Ranking nanobody variants against a pike nucleotide hydrolase

The surface covered by this nanobody was a largely helical patch on the 5-hydroxymethyl-dUMP N-hydrolase of northern pike (Esox lucius), where hydrophobic side chains lay among charged ones. All structures and changes in binding described here came from computation, not experiment.

Target sequence: MHIYFCGSIRGGRQDVIIYQRIVQTLQKYGEVLTEHVSHSDLSERGEDAVQDGDKFIHDRDMEWLVMSDVIIAEVTQPSLGVGYELGSARGMRKKILCLFRPSSGKSLSAMVRGAVDGSLFQVRDYKEEEVEGILEEYFKGLSKD

Starting nanobody, numbered sequentially rather than by an antibody scheme: QVQLQESGGGLVQPGGSLRLSCAASGFTFSEYDMSWVRQAPEKGLEWVSTILPLTGAGYYKDSVKGRFTVSRDNAKNTLYLQMNSLKPEDAAQYYCARSRPGLPLFGVDGVDLRGQGTQVTVSS

Of the binder's three recognition loops, CDR2 initially made most of the contacts, along the target helix from Lys55 to Met67. Each candidate was built on the best design so far and compared with it.

The first candidate made the swaps Asp109Met and Gly110Phe in CDR3, where neither residue had a steady contact. Predicted binding stayed about level. In a shifted pose, Met109 met target Phe56 and Phe110 met target Leu42 and Arg45, so added contacts alone did not ensure a gain.

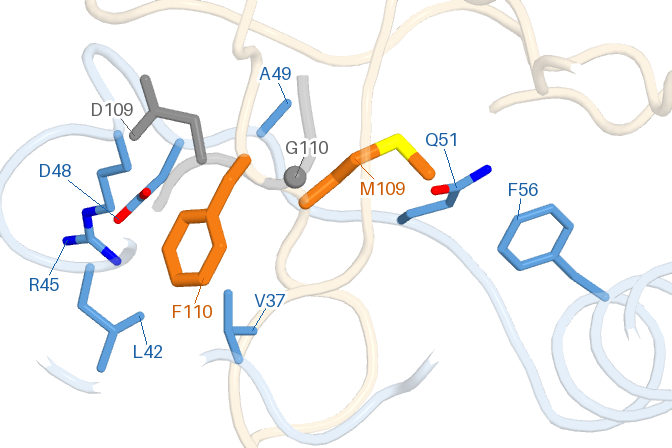
Asp109Met and Gly110Phe near target Leu42, Arg45 and Phe56, with old side chains gray, new ones orange and target residues blue. Only one of the repeated predictions is pictured each time, with dashes for its possible hydrogen bonds; the description keeps to bonds found in a majority of the models.

Leu103Arg, Pro104Gly and Phe106Leu replaced two CDR3 residues that grazed target Val37 and a third with no lasting contact. With these introduced, predicted affinity rose, and all three were kept. The pose shifted, Arg103 formed a salt bridge with target Asp41, and the other two touched only lightly. Charge pairing or a more flexible loop may have helped.

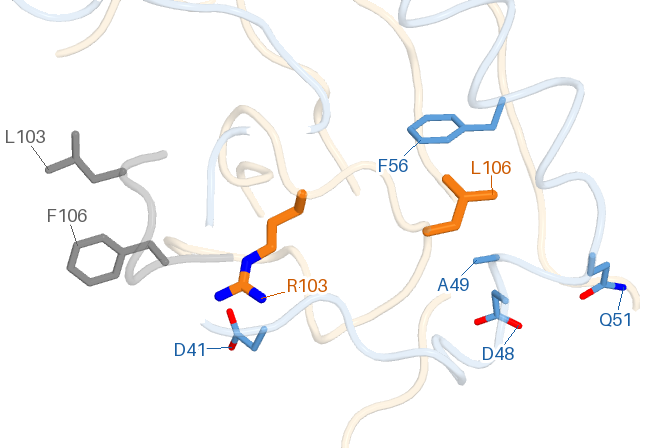
Leu103Arg and Phe106Leu near target Asp41, Asp48 and Ala49.

Arg103Lys, Gly104Asp and Leu106Val revisited that salt bridge and those light contacts. The change hardly altered computed affinity. In another pose, Lys103 paired with target Glu85, Asp104 made a backbone hydrogen bond to target Arg45, and Val106 lay against target Val50, Phe56 and Ile57, apparently an even trade.

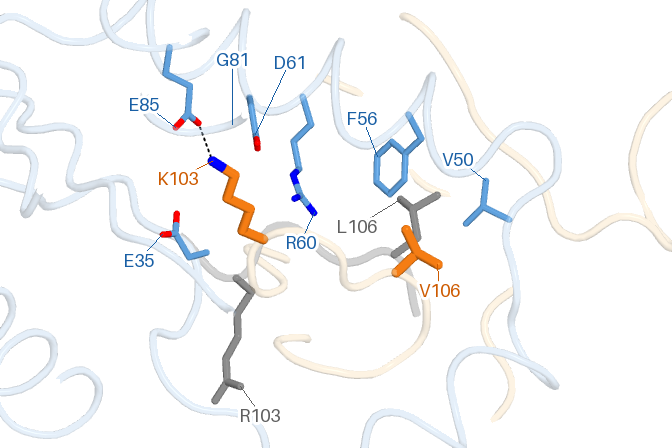
Arg103Lys and Leu106Val near target Val50, Phe56 and Glu85.

Asp33Ile in CDR1 and Leu105Gly in CDR3 changed residues that both brushed target Phe56 and Arg60. Once they were in place, the binder was predicted to bind more tightly, and both were carried forward. The pose moved, setting Ile33 against target Arg60 and Trp64, while the binder's Gly104 backbone hydrogen-bonded to that arginine. Isoleucine plausibly suited the aromatic ring and the arginine's hydrocarbon stem, although neither swap was tested alone.

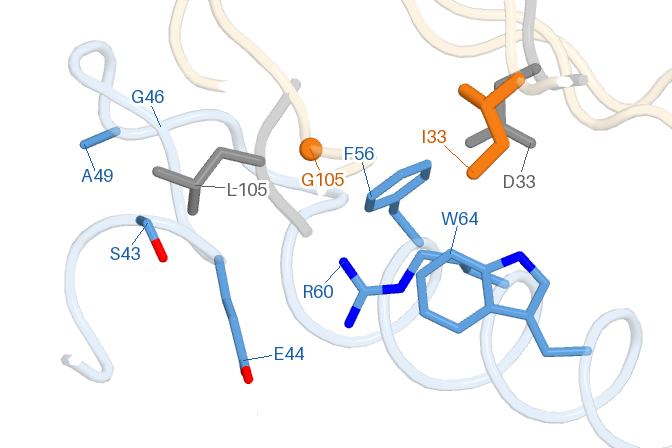
Asp33Ile and Leu105Gly near target Phe56, Arg60 and Trp64.

Leu52Arg was paired with Arg103Gly. In CDR2, Leu52 nestled among target Phe56, Asp59, Arg60 and Glu63, while Arg103 now only skimmed target His39 and Trp64. Following these swaps, modelled binding was far weaker, and no reliable pose emerged. Arginine may have fitted poorly in the leucine's snug site.

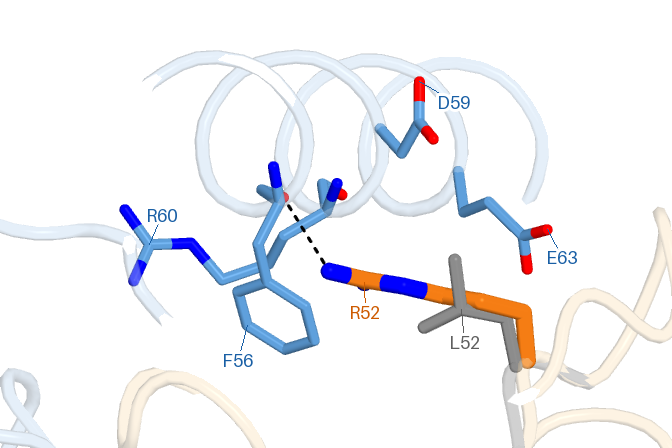
Leu52Arg near target Phe56, Asp59, Arg60 and Glu63.

Leu52Asn, Leu54His and Arg103Gln altered the same two positions plus Leu54, which rested on target Glu63, Val66 and Met67. Predicted binding went down sharply. The binder could not be placed with confidence, perhaps because polar side chains had replaced two hydrophobic anchors.

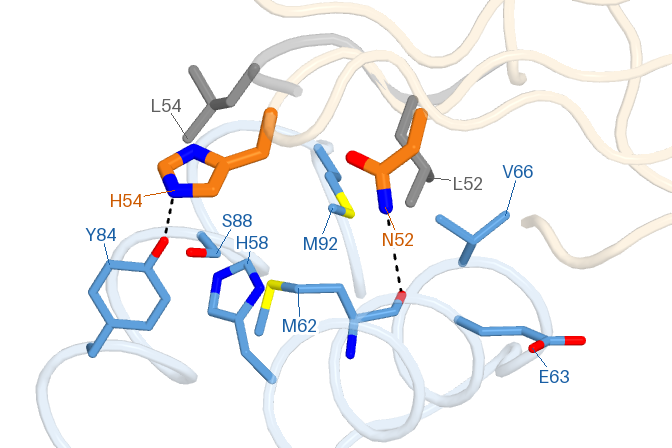
Leu52Asn and Leu54His near target Met62, Glu63 and Val66.

Pro101Lys changed a CDR3 residue in faint contact with target Glu31, Val32 and Glu35. With lysine introduced, computed affinity held steady. Lys101 formed a salt bridge with target Glu31, but the binder's own Glu31 lost its contacts with target His2 and Met67, possibly offsetting the benefit.

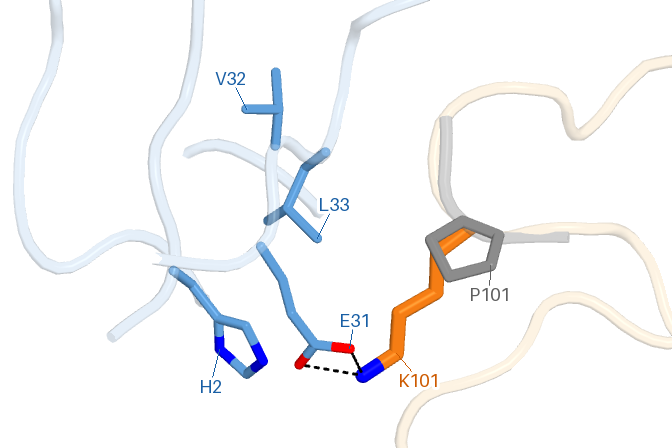
Pro101Lys near target His2, Glu31 and Val32.

Leu52Asp came with Gly102Leu and Gly105Leu. Leu52 sat on the target helix, Gly102 shared a backbone hydrogen bond with target His36, and Gly105 grazed target Phe56 and Arg60. Together the swaps greatly decreased predicted affinity and left no dependable pose. Burying a carboxylate near target Asp59 and Glu63 was one plausible cost.

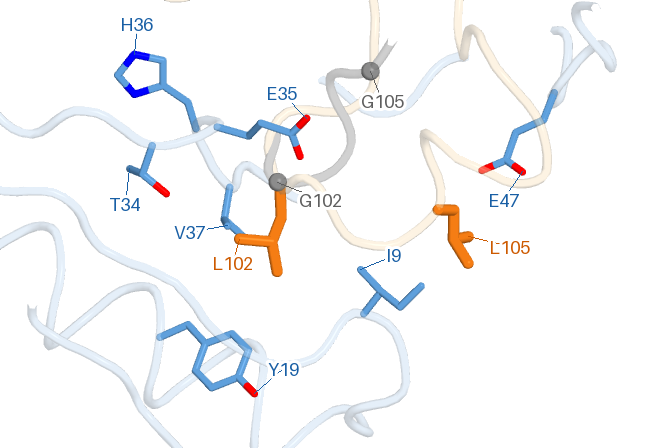
Gly102Leu and Gly105Leu near target Glu35, His36 and Val37.

Ile33Asn and Leu52Arg replaced the isoleucine on target Arg60 and Trp64 and the leucine on the same helix. Once both were made, the binder was expected to bind far more loosely. The pose was too uncertain to interpret, though lost hydrophobic packing was a likely cause.

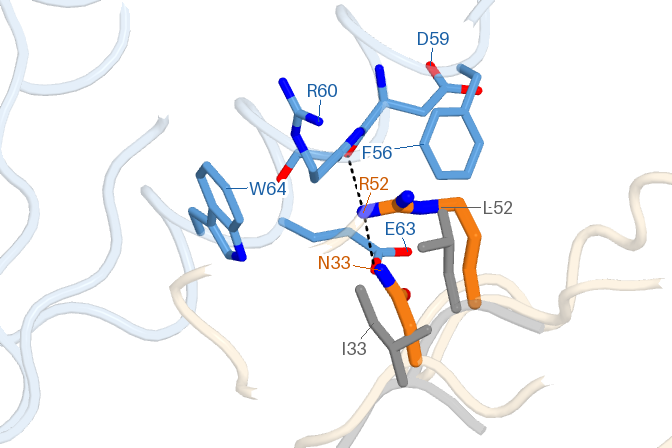
Ile33Asn and Leu52Arg near target Phe56, Arg60 and Trp64.

Thr50Ala and Thr55Arg changed two CDR2 threonines, the first touching target Phe56 and the second hydrogen-bonding to target Glu63. Following the pair, predicted binding was slightly weaker. Ala50 had no steady contact, and Arg55 kept the backbone hydrogen bond but lost the side-chain one. Either loss could have mattered.

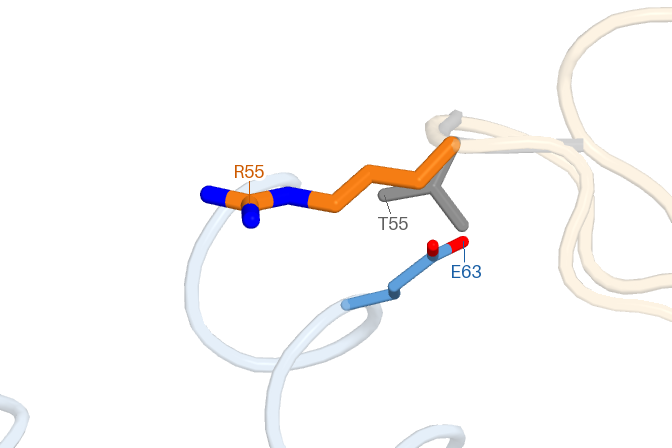
Thr55Arg, made alongside Thr50Ala, near target Glu63.

Thr55Arg was then tried alone, at the same contact with target Glu63. Computed binding stayed put. The backbone bond again survived, suggesting that the threonine hydroxyl was dispensable and that the previous dip came from Thr50Ala.

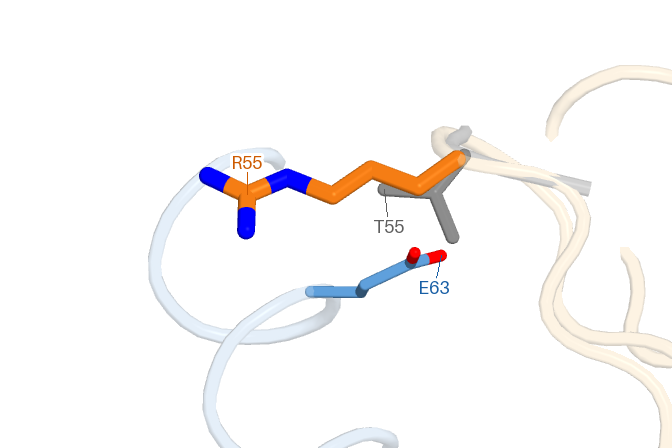
Thr55Arg near target Glu63.

Leu54Arg replaced the leucine lying on target Glu63, Val66 and Met67. With arginine introduced, predicted affinity fell. Arg54 kept the backbone bond and the packing on the first two but no longer met Met67, whose nonpolar side chain probably suited leucine better.

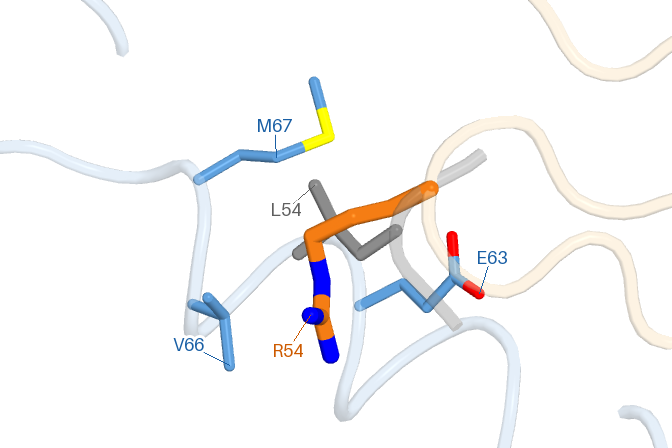
Leu54Arg near target Glu63, Val66 and Met67.

Gly102Leu, now alone, changed the residue whose backbone bonded to target His36. The swap left modelled affinity essentially unaltered. Leu102 exchanged that bond for packing on target Gln27 and Val32, so it was unlikely by itself to explain the earlier drop with Leu52Asp and Gly105Leu.

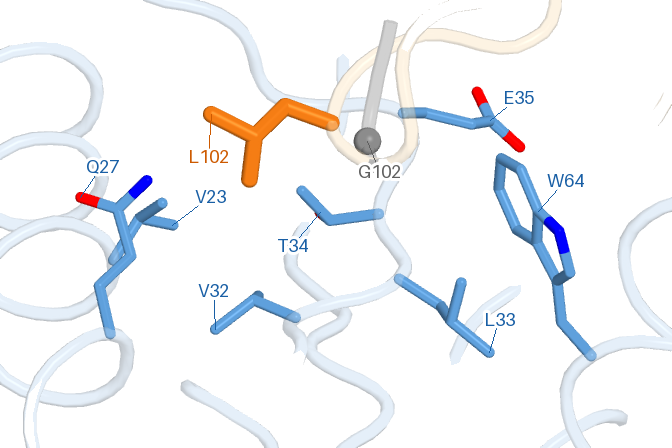
Gly102Leu near target Gln27 and Val32.

Pro101Leu returned to the proline that skimmed target Glu31, Val32 and Glu35. Once leucine was in place, the binder was predicted to bind more tightly, and the swap was kept. Leu101 pressed against target Glu31, while binder Glu31 lost its hydrogen bond to target His2. Lysine had also packed here without a gain, so leucine's nonpolar character may have mattered more than the removal of proline.

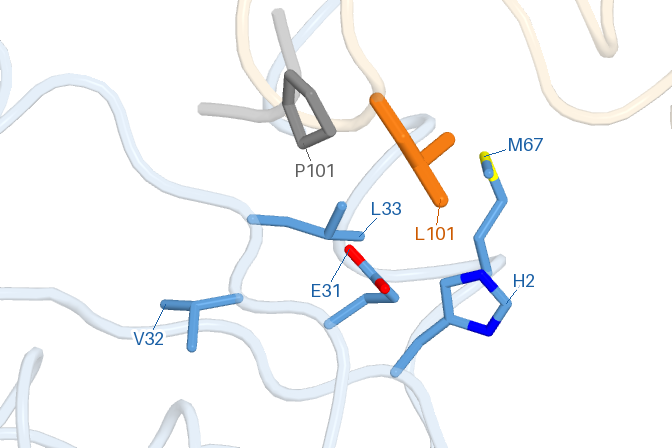
Pro101Leu near target Glu31, Val32 and Leu33.

Glu31Asn and Tyr59Ile came together. Binder Glu31 touched target Met67, while Tyr59 in CDR2 lay on target Phe56 and Asp59 and hydrogen-bonded to the latter. Following these swaps, computed binding was far weaker. Asn31 bonded to target His2 and Glu31, and Ile59 met target Val50, Gln51, Asp52 and Phe56, but the pose shifted. Binder Ile33, Leu101 and Gly104 each lost a contact, which probably outweighed the additions.

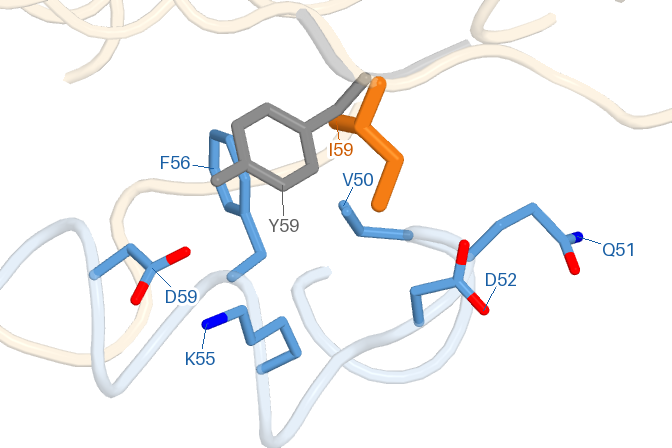
Tyr59Ile near target Val50, Phe56 and Asp59.

Ala57Lys, Ser99Gln and Asp109Gly changed two residues without stable contacts and an aspartate near the like-charged target Glu44. Predicted binding stayed where it was. Gln99 found no partner, and Gly109 removed the repulsion. Lys57 paired with target Asp59 but also approached target Lys55, and binder Lys65 lost its salt bridge to target Asp52, so the charge effects may have cancelled.

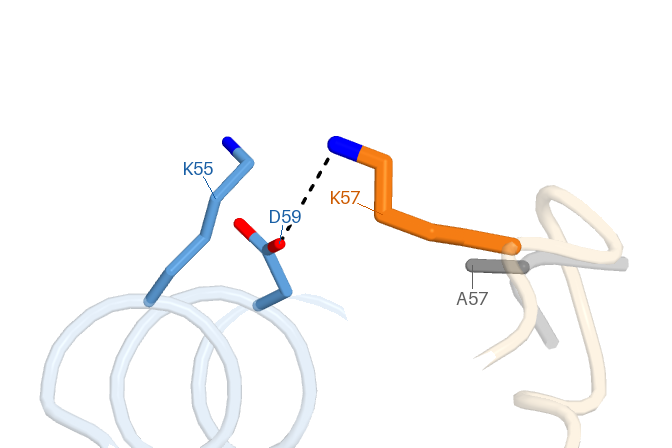
Ala57Lys near target Lys55 and Asp59.

Tyr59Trp enlarged the ring lying on target Phe56 and Asp59. With tryptophan introduced, expected affinity held steady. Trp59 covered both residues and target Lys55 without the hydrogen bond, suggesting that aromatic packing was enough.

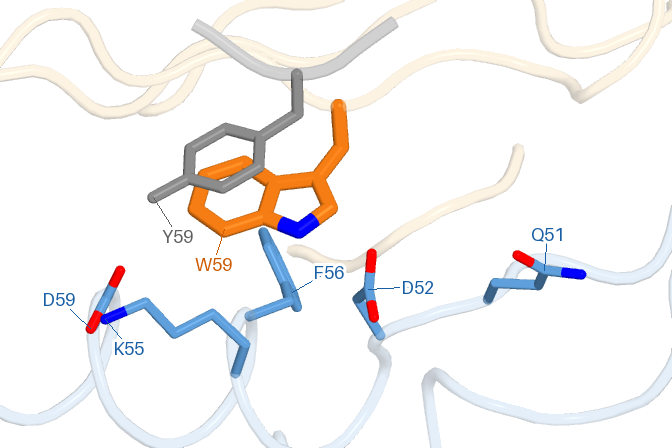
Tyr59Trp near target Lys55, Phe56 and Asp59.

The best design overall carried Asp33Ile, Pro101Leu, Leu103Arg, Pro104Gly, Leu105Gly and Phe106Leu. Its predicted binding was far better than that of the starting nanobody, and its interface was modelled with confidence.

Final sequence: QVQLQESGGGLVQPGGSLRLSCAASGFTFSEYIMSWVRQAPEKGLEWVSTILPLTGAGYYKDSVKGRFTVSRDNAKNTLYLQMNSLKPEDAAQYYCARSRLGRGGLGVDGVDLRGQGTQVTVSS

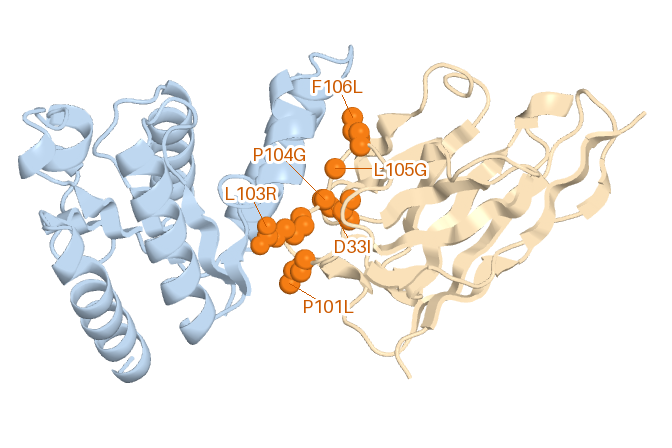
The whole final complex, with the target pale blue, the binder pale orange and side chains that differ from the start as orange spheres.

The predictions favored a binder that laid hydrophobic side chains along the target helix: Leu52 among target Phe56, Asp59, Arg60 and Glu63, Leu54 on target Val66 and Met67, and Ile33 on target Arg60 and Trp64. Against target Phe56 they favored tyrosine or tryptophan at binder position 59 and, more tentatively, Thr50. In CDR3 they preferred Leu101 against target Glu31, together with a glycine-rich loop that brought the Gly104 backbone to target Arg60 and Leu106 to target Phe56. Binder positions 55 and 102 each tolerated a larger residue.

The swaps to avoid were arginine at binder position 54, the pairing of Glu31Asn with Tyr59Ile, and polar or charged replacements for Leu52. Every candidate that lost Leu52 was predicted to bind far worse, although each carried other swaps too. Despite the target's many charges, a new salt bridge was no dependable route to better predicted binding.